Mutating a minibinder against FliN

The target is the flagellar motor switch protein FliN from Pseudomonadaceae.

Target sequence: MTATVDAIELEEARVAVNDGQSPLIKRDMNLIKHVVVELVVQLGHASMSVDELFALKAGDVVKLLEQVHEPASLCLDGKPVARGNLVAVDDNFGIQLTEIL

Starting binder sequence: SREQEAKNVFAFMYSFRDSLREKVENGEGLTREDRIAFYALGAIRKMAERDPSIMSEEDMKKFNEIYEEIKALYDALQ

Predicted complex (target, then binder):
């Protein structure tokens, strides 16, 4: 093992101190706040048999389970984190948030 | 750097895991920040699975081990 390994190990040893009477151990969001993640806007769901799925053709309409007034969901890792209405932002889609979850 | 970013993510995961352990022991509930942090880790996992340049195989194995510990604690608190 090299001397550089020893220096790294020492820094890691003192990350958390808990004396049992102190505030709870707290996570530090600053460590990950710069991480860029993908968000997905979900408009709705549909279900159909596999037979129906194979029969799909261009021009077909697939009815979603949601009603037209239901808000879309802004999702992180498949989980809704906000809801809102689909809007246009210049030449792009956007979502105007109405609820933070 | 990428090496420092990985160290920061792992440091966060260890502290998050320990924080959740304490919540399980004390009967506390999840906060919104806890939920968002967990979802962000799941998103990072999927991004790294799709793009090998994000995490080495060694780091991915380590990430998955810690992630599964966090998930078990998170699920217990839901």
């Amino acid at each position: 093992m090299t001397a550089t390994v020893d220096a790294i190990e020492l820094e890691e040893a003192r990350v958390a101190v808990n004396d049992g009477q102190s505030p709870l151990i707290k996570r530090d969001m600053n460590l990950i706040k710069h991480v860029v993640v993908e968000l997905v806007v979900q408009l709705g769901h549909a279900s159909m048999s596999v037979d129906e799925l194979f029969a799909l053709k261009a021009g077909d309409v697939v009815k979603l389970l949601e009603q037209v007034h239901e808000p879309a969901s802004l999702c992180l890792d498949g989980k809704p984190v906000a809801r809102g209405n689909l809007v246009a932002v210049d030449d792009n889609f956007g979502i105007q948030l109405t609820e933070i979850l | 750097s990428r090496e420092q970013e990985a160290k920061n993510v792992f440091a966060f995961m260890y502290s998050f895991r320990d924080s959740l352990r304490e919540k399980v022991e004390n009967g506390e509930g999840l906060t919104r920040e806890d939920r968002i942090a967990f979802y962000a880790l799941g998103a990072i996992r999927k991004m790294a699975e799709r793009d090998p340049s994000i995490m080495s195989e060694e780091d991915m194995k380590k990430f998955n081990e810690i992630y599964e510990e966090i998930k078990a604690l998170y699920d217990a608190l839901q």

Nothing here has been assayed; all structures and effects on binding are a model's predictions.

The first candidate changes R to F at position 32, A to G at position 43 and M to I at position 47, all in the binder's second helix. It ranks far lower than the start, which remains the template (the best design so far). In the template, binder R32 lies against target I100 and hydrogen bonds to the backbone of L101, while binder A43 touches target V37 and binder M47 only grazes the surface. The mutant cannot be placed reliably on FliN. Losing the hydrogen bond or loosening the helix with glycine could be responsible, but the effects cannot be separated.

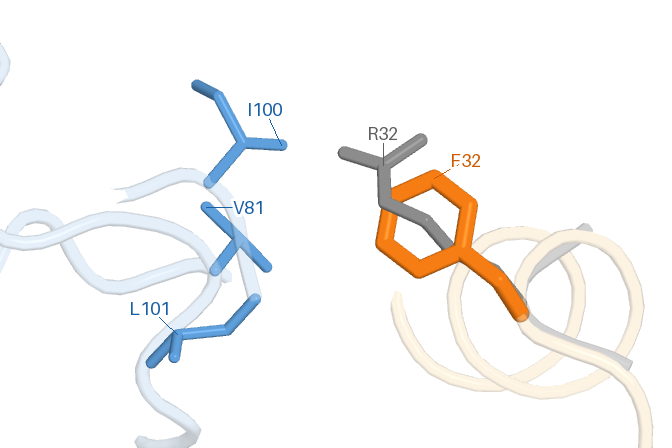
R to F at position 32, overlaid on the earlier pose, with the old side chain in gray, the new one in orange and target V81, I100 and L101 in blue. Throughout, dashed lines are the polar contacts of just the one model drawn; the discussion ignores those that don't recur across predictions.

The next candidate has R to W at position 35 and A to M at position 43, and its predicted binding is far weaker. In the template, binder R35 just brushes target L101, and the small A43 sits against target V37. Again there is no dependable pose to inspect. Methionine may crowd the site that alanine occupies, though the bulky tryptophan could equally be at fault.

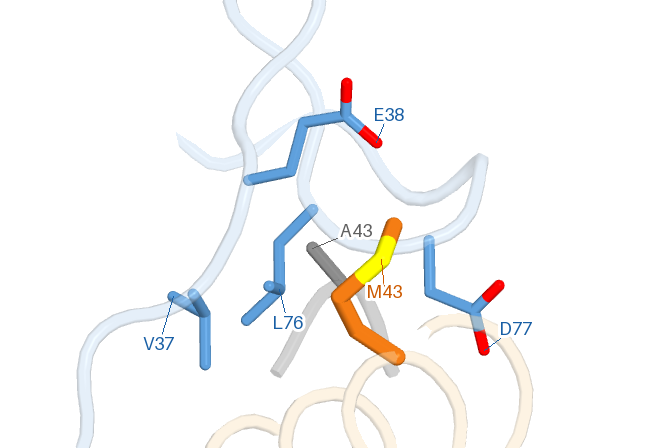
A to M at position 43, with target V37, E38, L76 and D77.

Combining A to L at position 37, A to N at position 43 and Y to F at position 74 has a positive predicted effect, and this candidate becomes the template. Binder L37 packs against target M29, which alanine hardly reaches. Binder N43 keeps the contact with target V37, adds E38 and L76, and hydrogen bonds to the E38 backbone. Position 74, in the third helix, has no lasting target contact either way. Elsewhere, binder F12 loses touch with target R27 and M29, and binder K23 comes near the similarly charged R27. The new contacts at 37 and 43 probably outweigh those costs, although neither mutation is tested alone.

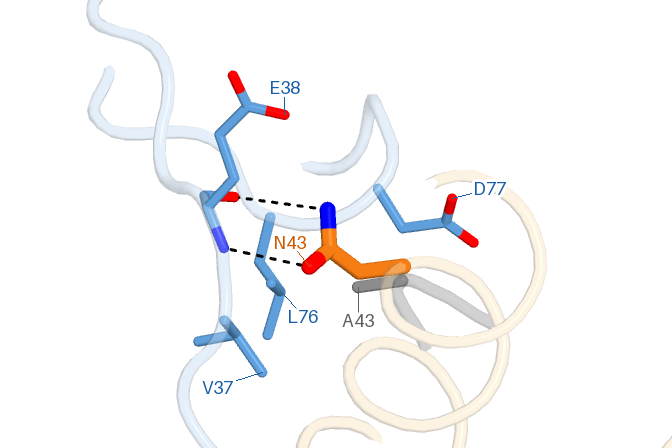
A to N at position 43, with target V37, E38, L76 and D77.

With F to I at position 12 and K to R at position 46, the candidate ranks far lower and is dropped. Binder F12, in the first helix, covers the hydrophobic target residues L31 and I32, and binder K46 forms a salt bridge with target D77. Both swaps look conservative, yet no trustworthy pose emerges. Isoleucine may lack the reach of the ring, or arginine may present its charge in a less suitable geometry.

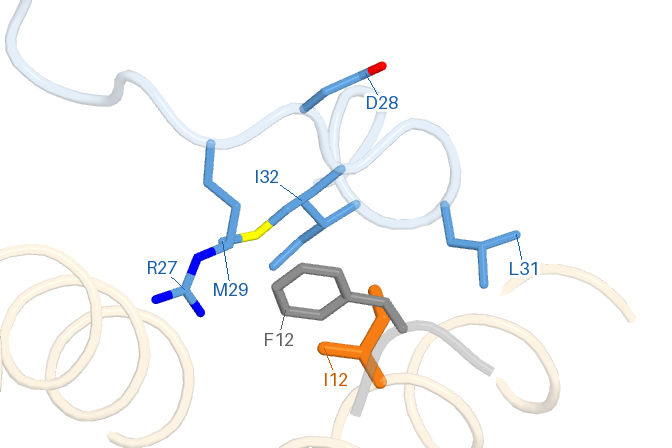
F to I at position 12, with target R27, D28, M29, L31 and I32.

A single mutation, L to M at position 37, gives weaker predicted binding, so leucine stays. Both side chains rest on target M29, and the only contact lost is elsewhere, between binder D18 and target I25. Branched leucine may hold the arrangement better than flexible methionine, but the local contacts do not explain the difference.

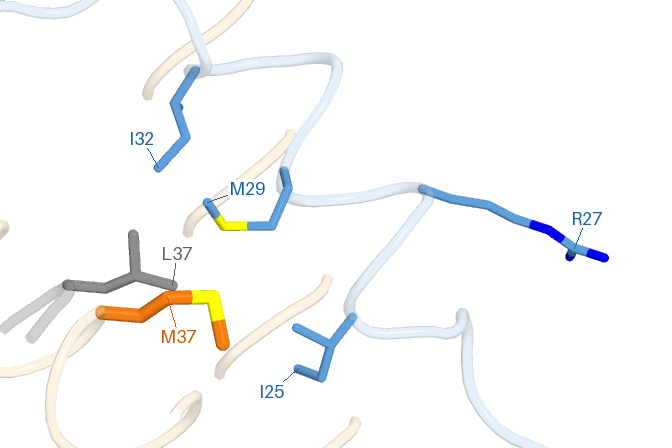
L to M at position 37, with target I25, R27, M29 and I32.

Changing S to F at position 15 and E to L at position 22, both in the first helix, has a negative predicted effect, and neither is kept. Binder S15 touches target R27, whereas F15 lies against D28 and L31. Binder E22 hydrogen bonds to the backbone of target I25, which a leucine side chain cannot do, and L22 finds no stable partner. The pose also moves, and binder D18 parts from I25. This suggests that the target loop here is better served by polar partners than by extra hydrophobic bulk.

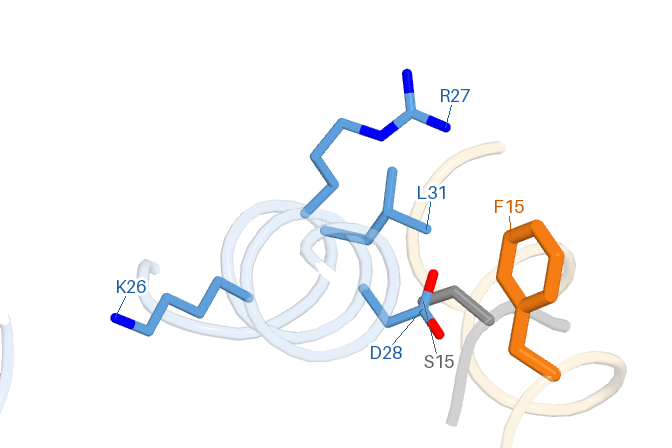
S to F at position 15, with target K26, R27, D28 and L31.

The candidate with only F to L at position 16 ranks lower, leaving the template unchanged. The ring of binder F16 lies against target R27, while leucine makes no persistent contact with FliN. Aromatic rings often pair well with arginine, and giving up that contact with nothing in return is the likely cost.

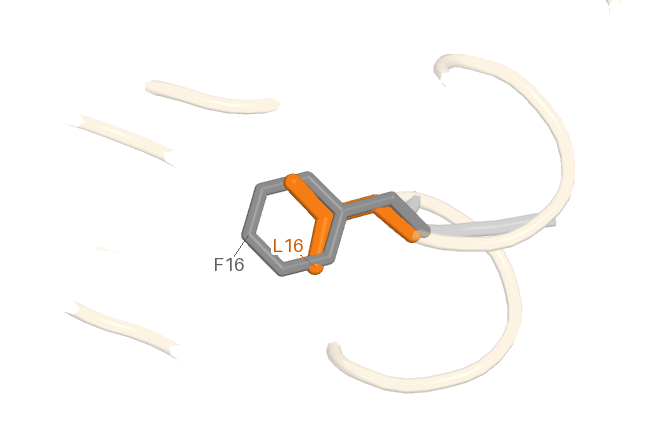
F to L at position 16, with the old binder overlaid on the new pose and no target residue near enough to draw.

With S to E at position 19, predicted binding is stronger, and the mutation joins the template. The serine, in the binder's first helix, simply touches target R27. Glutamate keeps that contact, forms a salt bridge with the R27 side chain and hydrogen bonds to its backbone. Binder F12 also regains contact with R27. Because this is a lone mutation, the gain belongs to E19, probably because its length and negative charge let it engage both parts of the arginine.

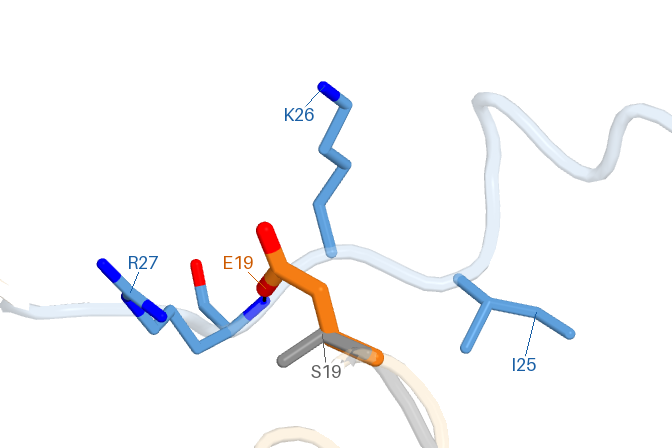
S to E at position 19, with the old binder overlaid on the new pose beside target I25, K26 and R27.

Next come N to I at position 8 and E to D at position 19, whose predicted effect is strongly negative. In the template, which is retained, binder N8 rests on target L31 and binder E19 holds target R27. The mutant has no reliable placement. Aspartate keeps the charge but is a methylene shorter and may fall short of R27, although the isoleucine could also be to blame.

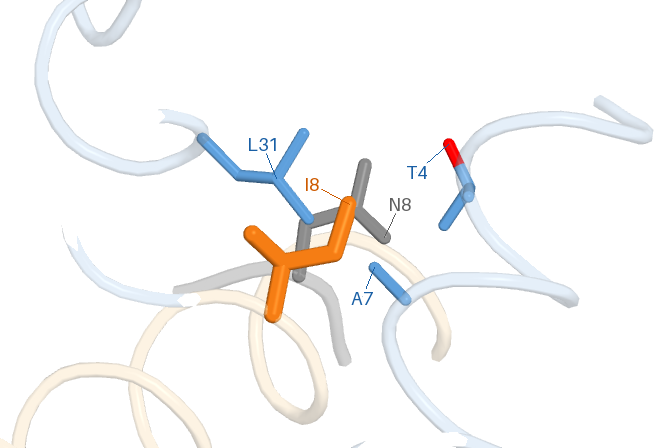
N to I at position 8, with target T4, A7 and L31.

On its own, N to L at position 43 ranks far lower, so asparagine is kept. Binder N43 fits among target V37, E38 and L76, and with leucine there the model cannot settle on a binding mode. The two side chains are similar in size, but leucine cannot hydrogen bond to the E38 backbone. The inference is that this site prefers a compact polar group despite its hydrophobic neighbours. Alanine being tolerated and the earlier methionine candidate faring badly both fit that reading.

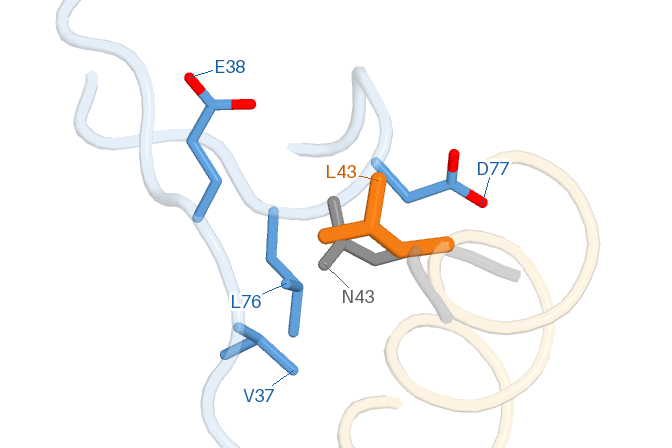
N to L at position 43, with target V37, E38, L76 and D77.

Mutating Y to D at position 39, in the second helix, makes predicted binding far weaker, and the tyrosine stays. Binder Y39 spreads across L76, K79 and V81 on the target's strands. Aspartate still touches L76 and K79 and even forms a salt bridge with K79, but it loses V81 and puts a negative charge near target D77. The new ion pair apparently cannot pay for the lost aromatic packing and the repulsion.

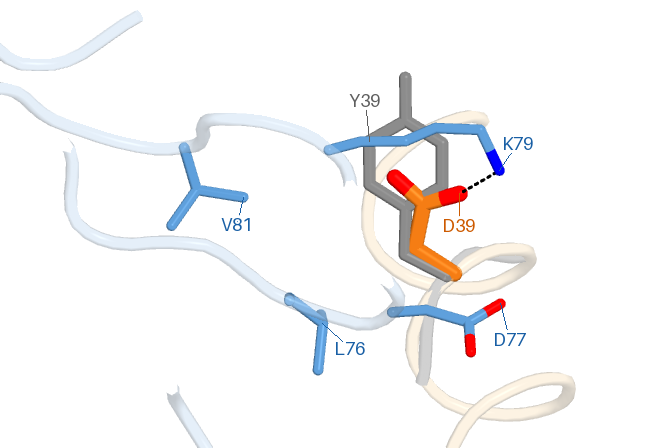
Y to D at position 39, with target L76, D77, K79 and V81.

Another candidate carries E to N at position 22, R to V at position 32 and K to Y at position 46. It ranks far below the template and is discarded. Binder E22 now only skims target Q21, but binder R32 hydrogen bonds to the backbone of target L101, and binder K46 pairs with target D77. Valine cannot supply that hydrogen bond, nor tyrosine that charge. Those two are the likelier causes, though there is no credible mutant pose to check.

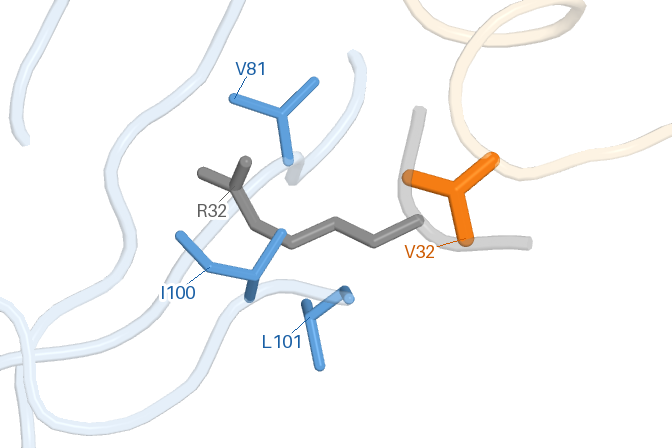
R to V at position 32, with target V81, I100 and L101.

For D to Q at position 34, L to V at position 37 and M to F at position 47, the predicted effect is strongly negative, and none is carried forward. Binder D34 forms a salt bridge with target R27, which neutral glutamine scarcely touches. Binder L37 contacts target R27 and M29, whereas the shorter valine only grazes R27. Binder M47 lies on target E38, a contact phenylalanine does not keep. In the first helix, F12 gains target D28 and M29, but V9 loses target I32, and S15 and F16 lose R27. A looser hold on R27 is plausibly much of the problem.

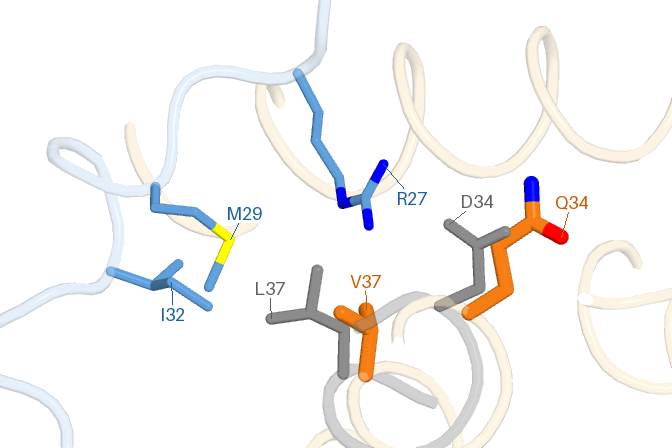
L to V at position 37 and D to Q at position 34, with target R27, M29 and I32.

The combination of A to G at position 11, F to W at position 16 and E to K at position 19 gives much weaker predicted binding, so the template stands. Position 11 hardly touches target L31 with either residue. Binder W16 loses the contact F16 has with target R27. Binder K19 finds a salt bridge with target D28, but puts a positive charge beside R27 in place of a negative one. Binder S15 trades R27 for a hydrogen bond to D28, binder F12 also leaves R27, and binder V9 leaves target I32. The charge reversal is the leading suspect, though it is not isolated.

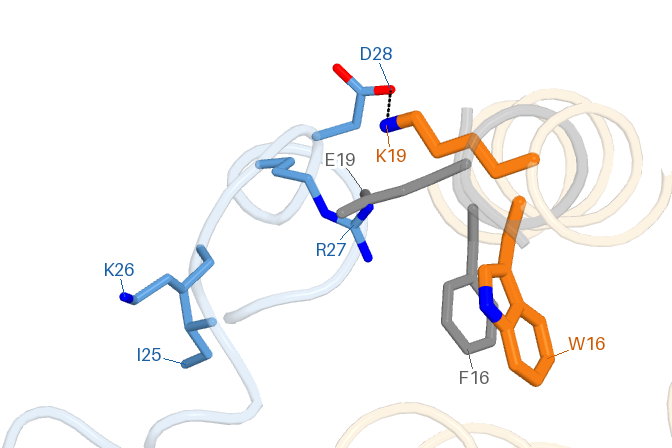
E to K at position 19 and F to W at position 16, with target I25, K26, R27 and D28.

Pairing S to Q at position 15 with F to L at position 16 gives a candidate that ranks higher and takes over as the template. Binder Q15 keeps serine's contact with target R27 and adds a hydrogen bond to the backbone of D28. Binder L16 only brushes R27, where phenylalanine packs against it. Since the same leucine alone ranks lower, glutamine probably supplies the gain. However, that earlier test lacks binder E19, which may make the ring more dispensable.

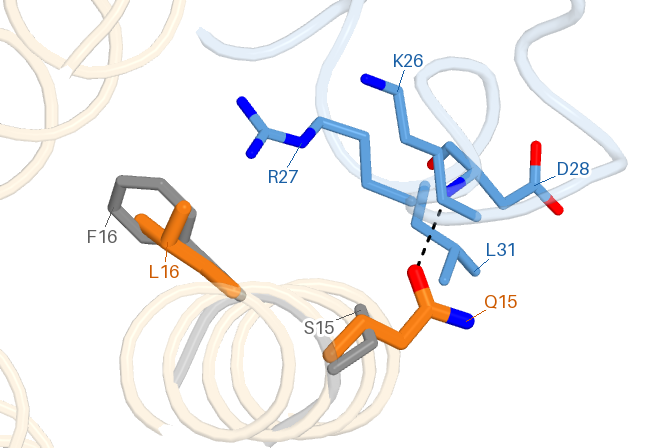
S to Q at position 15 and F to L at position 16, with the old binder overlaid on the new pose beside target K26, R27, D28 and L31.

With A to E at position 11, E to G at position 65 and I to L at position 66, predicted binding is essentially unchanged, and the template is not replaced. Binder E11 makes fuller contact with target L31 than alanine does, while positions 65 and 66, in the third helix, have no consistent target contact before or after. A charged side chain against leucine may add little, or small effects may cancel.

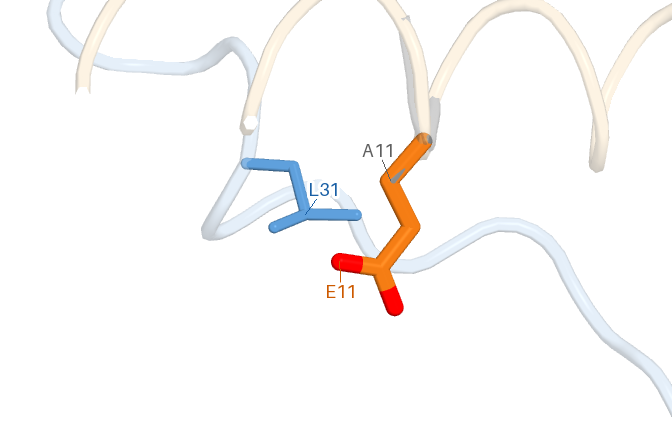
A to E at position 11, with the old binder overlaid on the new pose beside target L31.

A candidate with L to Q at position 16, E to H at position 19 and L to A at position 37 ranks lower and is not adopted. Binder Q16 and H19 both touch and hydrogen bond to target R27. Binder H19 and E22 each reach target L24 and the I25 backbone, and binder E33 gains target M29. Against that, the salt bridge from position 19 disappears, alanine gives up leucine's packing on R27 and M29, and binder V9 loses target I32. Those losses seem to outweigh the new hydrogen bonds, even with binder K23 no longer close to R27.

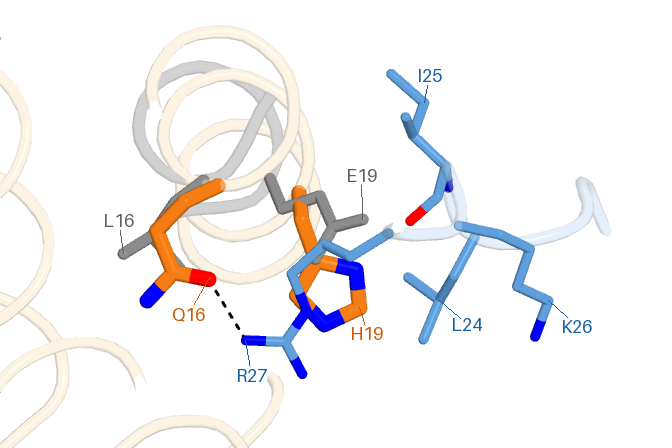
E to H at position 19 and L to Q at position 16, with target L24, I25, K26 and R27.

The best design overall is therefore the template carrying Q15, L16, E19, L37, N43 and F74. It ranks far higher than the start, and its interface is predicted with confidence.

Final binder sequence: SREQEAKNVFAFMYQLRDELREKVENGEGLTREDRILFYALGNIRKMAERDPSIMSEEDMKKFNEIYEEIKALFDALQ

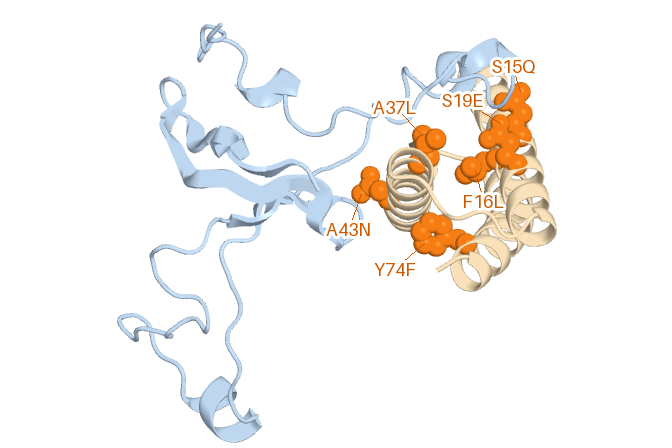
The whole final complex, with FliN in pale blue, the binder in pale orange and the side chains that differ from the start as orange spheres.

Around target R27, the predictions favor acidic partners: glutamate at binder position 19, supported by E33 and D34. They also favor glutamine at 15 to reach the backbone of target D28, and leucine at 37 to cover target R27 and M29. Binder F12, flanked by N8 and V9, covers the hydrophobic patch of target M29, L31 and I32.

Along the second helix, the predictions favor tyrosine at 39 over target L76, K79 and V81, and asparagine at 43 for the backbone of target E38. The best design also keeps binder R32, K46 and R50, which meet the target's L101 backbone, D77 and E38 respectively, and the hydrophobic binder residues I36, I44 and M47, though none of these is tested alone.

The predictions argue against leucine at 43, aspartate at 39 and methionine at 37. From combined mutations, and so less firmly, they also disfavor shrinking position 37, replacing F12 and removing or reversing the negative charges that face target R27. A new salt bridge or hydrogen bond does not appear to help when it comes at the expense of these contacts.